Designing a minibinder against sarcosine oxidase subunit gamma

The target is the gamma subunit of sarcosine oxidase from Hellea sp. Its site is a largely polar stretch of strands, bordered by loops and helices.

Target sequence: MPNLNKKTAINKYRKTFKNIEIYEGPPEEIISLSSSLNDVEAFKIKFKSIFGIYPPKPNEMKDFKDGQVLWSGQGQYFLFMNTDDQYLDTRIAKEFDGTAYSTLQSDAWATIIIEGSEIFKLLERTISLDLFNAEDYYASRTISFHVSVIVIKLNKNKVKIITPRTSSNSFLEALVQTATNVSLPCPKSGSIS

Starting binder, 63 residues with two helices at the interface: SSKEERLEILQIIRQALFRIQAAVQRLYRATGDDKEKEIISRLEQQVMNEIFMVEEEIIRLQQ

All structures here are computed, and the binding effects estimated from them have not been tested experimentally. Each mutant is built on and compared with the best design so far, called the template.

1. What happens when binder Leu7 changes to Phe and Glu55 to Gln? Prediction: computed binding goes down sharply, and the starting design remains the template. In the template, Leu7 on helix 1 rests against target Leu37, while Glu55 on helix 2 forms a salt bridge with target Arg141. The mutant cannot be placed reliably on the target, so its contacts cannot tell us whether added bulk or lost charge is responsible.

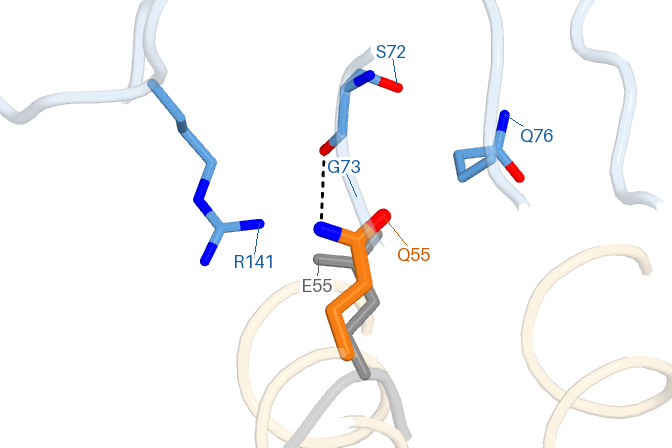
Binder Glu55 to Gln, with the old side chain gray, the new one orange, and target residues including Gln76 and Arg141 blue. Each close-up shows one of several predicted models, with close polar atoms joined by dashes; the text counts only contacts that most of the models share.

2. How does the binder respond to Ala22 to Ser with Phe52 to Leu? Prediction: the effect is positive, and both substitutions enter the template. Ala22, on helix 1, only grazes the target, whereas the serine hydroxyl hydrogen bonds to target Gln105. On helix 2, leucine gives up most of the phenyl ring's contact with target Arg141 and Ser148. A small polar residue plausibly suits the surface around Gln105, but either substitution could supply the gain.

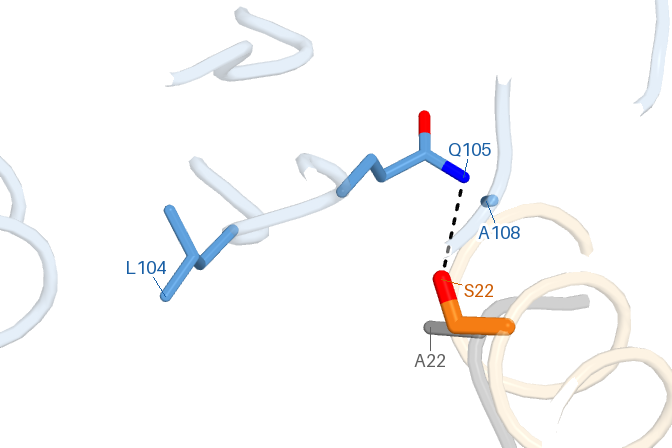
Binder Ala22 to Ser beside target Leu104, Gln105 and Ala108.

3. What if binder Arg14 and Phe18 both change to Met? Prediction: binding is about the same, so the template stays. Both lie on helix 1. Met14 keeps contact with target Gln76 but loses arginine's hydrogen bonds to it and to the backbone of target Gln74 and Gly75. Met18 lies against target Ser32, Thr103 and Gln105, covering part of the ring's footprint. Binder Gln11 picks up a hydrogen bond to Gln76, which may offset the losses.

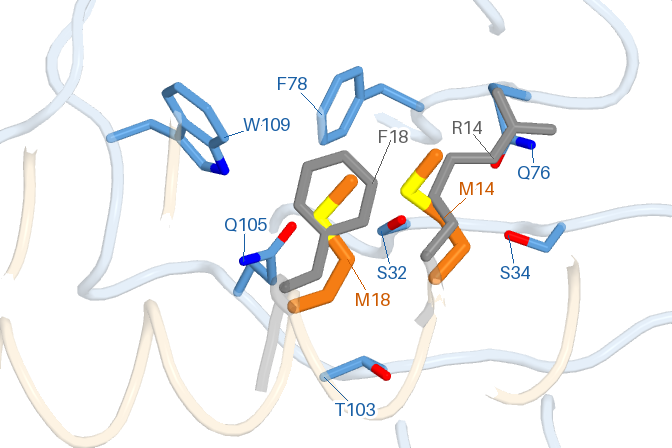
Binder Arg14 to Met and Phe18 to Met near target Ser32, Gln76, Phe78 and Gln105.

4. What does binder Tyr28 to Arg do alone? Prediction: the mutant binds far worse and is set aside. Tyr28, late in helix 1, leans on target Thr166. Arginine finds no lasting partner, and the binder sits differently. One possible reason is that another positive charge fits poorly where binder Arg29 already approaches target Arg165.

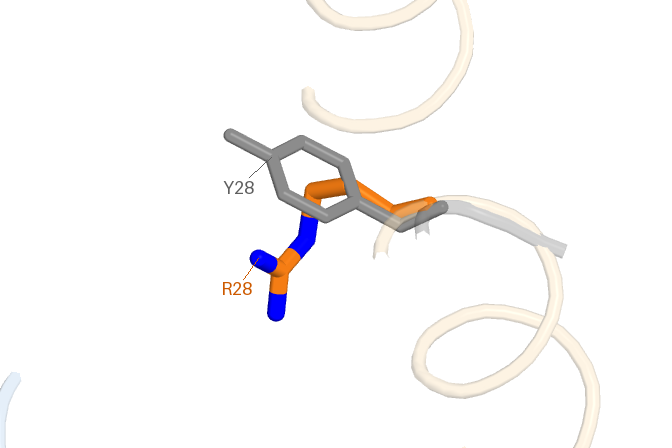
Binder Tyr28 to Arg, with the old binder overlaid on the new pose.

5. What follows from binder Glu8 to Asp with Tyr28 to Phe? Prediction: computed binding goes up, making this the template. The shorter acid, early in helix 1, still touches and hydrogen bonds to target Tyr101. Phe28 still meets target Thr166, so that contact needs no tyrosine hydroxyl. Binder Gln11 gains contact with target Ser34, while binder Leu7 leaves target Leu37. These small shifts do not clearly explain the gain.

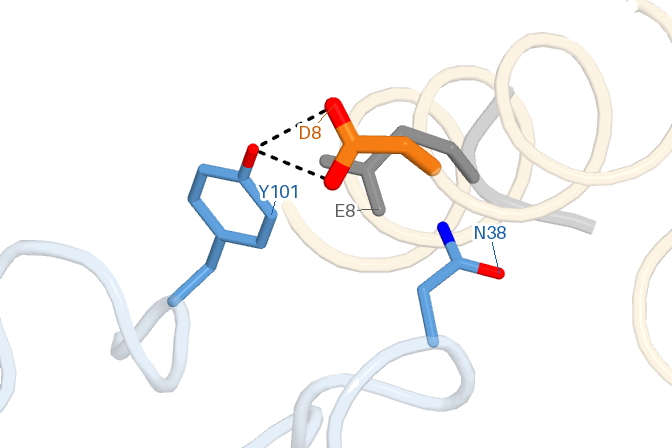
Binder Glu8 to Asp beside target Asn38 and Tyr101.

6. How do binder Arg19 to Lys and Phe28 to Gln fare? Prediction: the effect is roughly neutral, and neither is kept. Lys19, midway along helix 1, preserves the charge and the contact with target Thr103, adding a hydrogen bond to it. Gln28 rests on target Thr166 as the ring does, suggesting that an uncharged side chain can serve here without being aromatic.

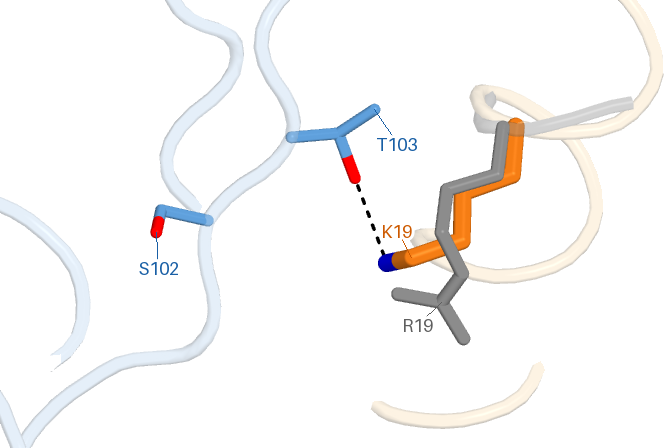
Binder Arg19 to Lys beside target Ser102 and Thr103.

7. What is the effect of binder Gln25 to Gly? Prediction: the mutant binds better, and Gly25 joins the template. Gln25, on helix 1, contacts target Ala108, Arg165 and Thr166 and hydrogen bonds to the Thr166 backbone. Glycine hardly reaches the target, but other contacts appear: binder Ser22 hydrogen bonds to the backbone of target Leu104, binder Gln21 meets target Ala108, and binder Leu7 returns to target Leu37. Although glycine usually costs helix stability, removing this side chain may let the helix settle more closely.

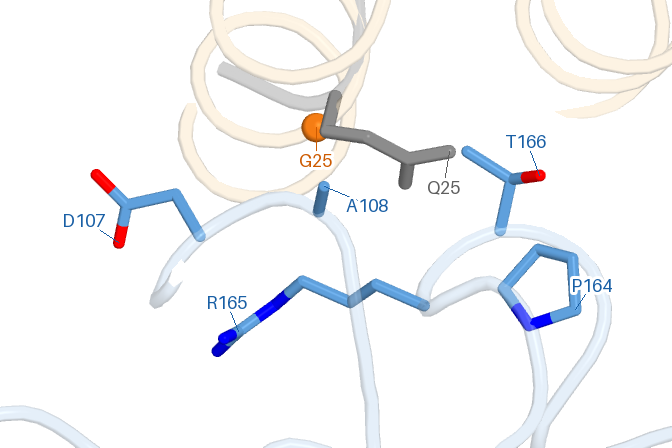
Binder Gln25 to Gly near target Asp107, Ala108, Arg165 and Thr166.

8. What comes of binder Glu44 to Leu with Leu52 to Phe? Prediction: the effect is negative, and the template stands. Both sit on helix 2. Glu44 touches target Pro164 and hydrogen bonds to target Thr166. Leucine cannot make that bond and lies against target Trp109 and Pro164. Residue 52 moves from target Arg141 to Thr142 and Ile143 as the binder takes a different position. The lost polar contact may matter, though the larger ring could also contribute.

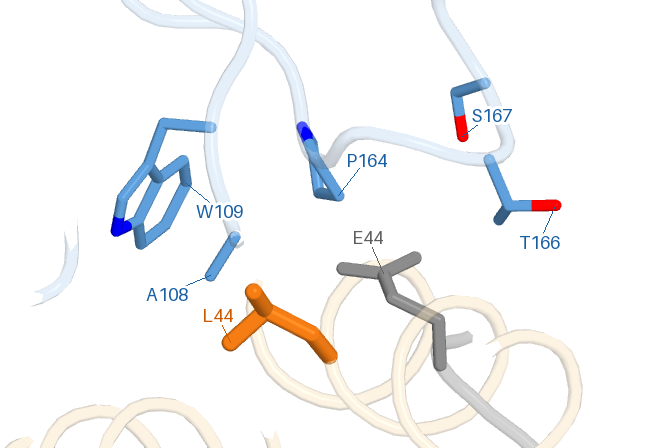
Binder Glu44 to Leu near target Trp109, Pro164 and Thr166.

9. What if binder Arg26 changes to Lys and Met48 to Glu? Prediction: computed binding goes down, so both are dropped. On helix 1, Lys26 still touches target Asp107 but lacks arginine's salt bridge to it. On helix 2, Glu48 trades methionine's contacts with target Trp109 and Ser148 for a salt bridge with target Arg141. Binder Asp8 also loses its hydrogen bond to target Tyr101. The new ion pair apparently fails to repay these losses, perhaps because drawing a charge out of water is costly.

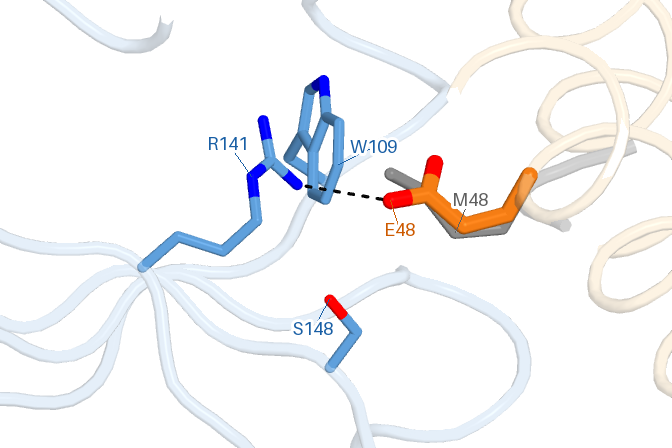
Binder Met48 to Glu near target Trp109, Arg141 and Ser148.

10. How does binder Phe18 to Met fare alongside Gln62 to Leu? Prediction: computed binding goes up, and both are carried forward. Flexible Met18 retains contact with target Gln76 and Gln105 while covering less surface than the ring. At the end of helix 2, Leu62 settles against target Gln74, which glutamine only brushes. Binder Ile59 joins it, and binder Glu55 exchanges its salt bridge with target Arg141 for a hydrogen bond to the Gln74 backbone. A closer fit to this loop may explain the gain, but neither substitution is tested alone.

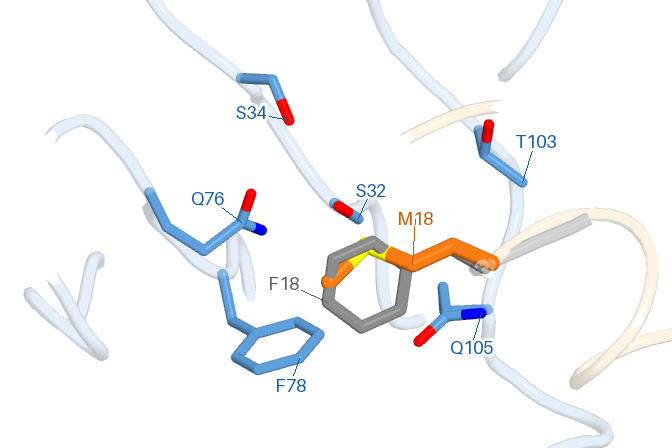
Binder Phe18 to Met near target Ser32, Gln76, Phe78 and Gln105.

11. What do binder Glu44 to Lys and Leu62 to Ala produce? Prediction: the effect is strongly negative, and the template is retained. Lys44 keeps contact with target Thr166 but loses target Pro164, and it reverses the charge in the region of target Arg165. Ala62 is too short to do more than skim target Gln74. Binder Gln11 also loses its hydrogen bond to the backbone of target Gly75. Charge repulsion, lost packing or both could be responsible.

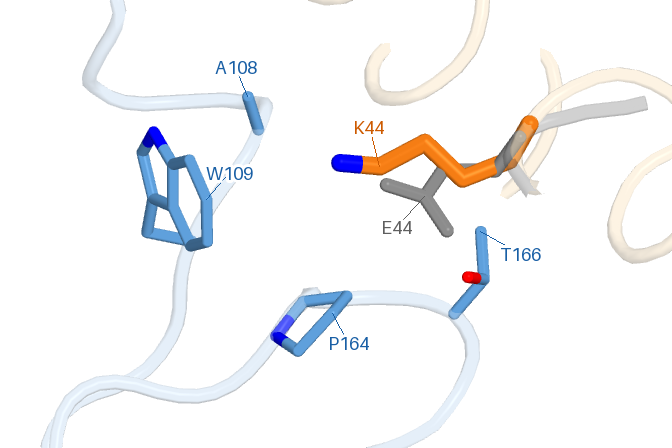
Binder Glu44 to Lys near target Trp109, Pro164 and Thr166.

12. What happens with binder Arg14 to Ile and Phe28 to Tyr? Prediction: computed binding holds about level, and neither is adopted. Ile14 touches target Gln76, but its side chain cannot hydrogen bond to the backbone of target Gln74. Binder Gln11 again gains a bond to Gln76, possibly compensating. Either ring at position 28 rests on target Thr166.

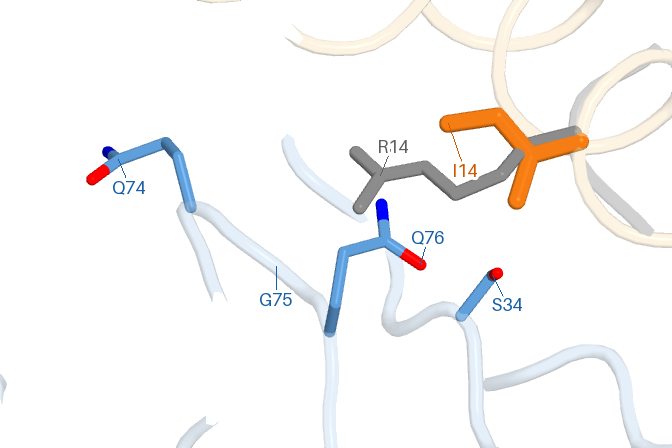
Binder Arg14 to Ile near target Gln74, Gly75 and Gln76.

13. How does the binder respond to Gln15 to Tyr with Glu55 to Asp? Prediction: there is little change, so the template stays. Gln15, on helix 1, hydrogen bonds to target Ser32, Ser34 and Thr103. Tyrosine gives up that network and lies against target Tyr101 and Thr103. The shorter Asp55 loses the bond to the backbone of target Gln74. Ring packing and new hydrogen bonds from binder Gln11 to target Ser34 and Gln76 may balance the losses.

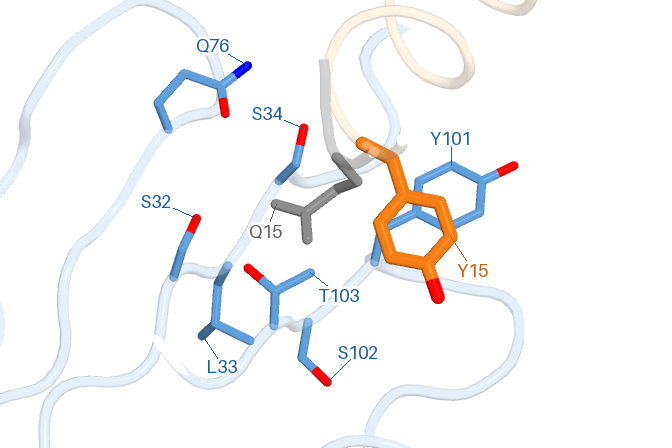
Binder Gln15 to Tyr near target Ser32, Ser34, Tyr101 and Thr103.

14. What about binder Gln15 to His, again with Glu55 to Asp? Prediction: the mutant binds about as well as the template, which is kept. His15 contacts target Tyr101 without reproducing glutamine's hydrogen bonds, and Asp55 only grazes target Gln76. Binder Asp8 switches its hydrogen bond from Tyr101 to target Asn38. This polar surface seems to offer alternative partners.

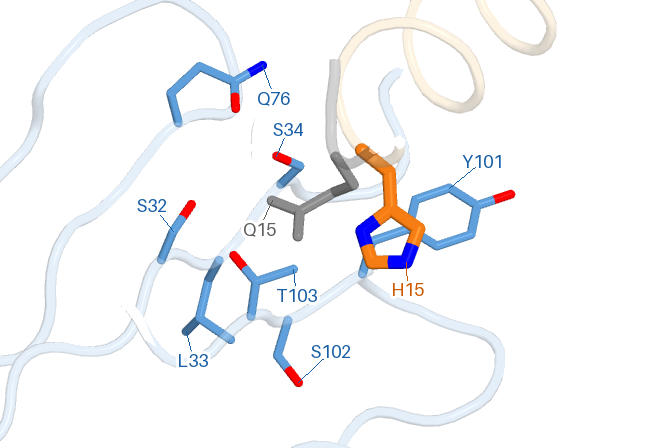
Binder Gln15 to His near target Ser32, Ser34, Tyr101 and Thr103.

15. What results from binder Arg14 to Thr with Met48 to Val? Prediction: the effect is close to neutral, and neither is carried forward. Thr14 loses the bond to target Gln74 and scarcely reaches target Gln76, while Val48 gives up methionine's contact with target Trp109. Binder Met18 gains contact with target Ser32 and Thr103, but the contacts do not fully explain why both shorter side chains are tolerated.

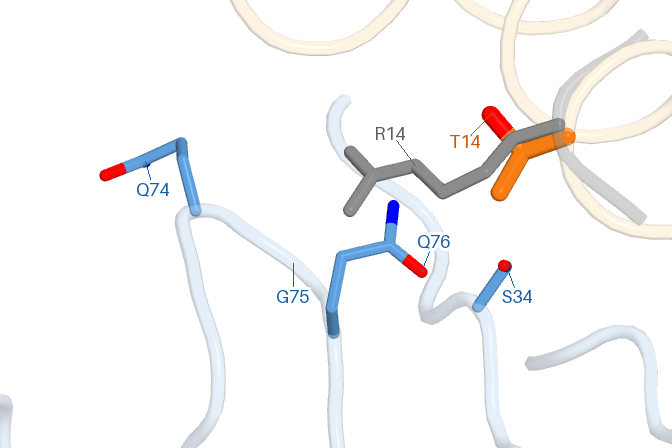
Binder Arg14 to Thr near target Ser34, Gln74 and Gln76.

The best design overall is mutant 10, predicted to bind far better than the start, with a confidently modeled interface. It carries Glu8 to Asp, Phe18 to Met, Ala22 to Ser, Gln25 to Gly, Tyr28 to Phe, Phe52 to Leu and Gln62 to Leu.

Final sequence: SSKEERLDILQIIRQALMRIQSAVGRLFRATGDDKEKEIISRLEQQVMNEILMVEEEIIRLLQ

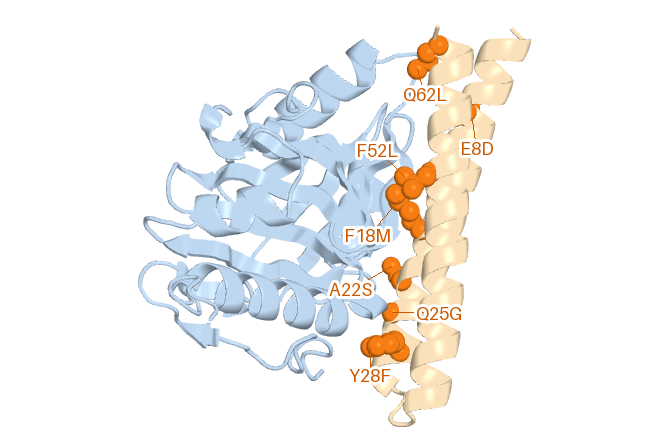
The final complex, with the target pale blue, the binder pale orange, and side chains that differ from the start as orange spheres.

The predictions favor a binder whose first helix lays polar side chains along the site: Asp8, Gln11 and Gln15 around target Ser34 and Tyr101, a small hydrogen-bonding Ser22 at target Leu104 and Gln105, and Arg26 and Arg29 paired with target Asp107. They also favor a hydrophobic residue at binder position 18, minimal bulk at 25 and an uncharged side chain at 28 against target Thr166. Of the retained substitutions, only Gly25 shows its benefit in isolation.

On the second helix, they favor Glu44 near target Pro164 and Thr166, a nonpolar residue at 48, and leucines at 52 and 62, the latter against target Gln74. Binder positions 14, 15 and 19 accept the alternatives tried without a predicted gain. The clearest thing to avoid is arginine at 28. Leu44 or Lys44, Glu48 with Lys26, Ala62, and Phe7 with Gln55 also look unfavorable, though that evidence comes only from paired substitutions.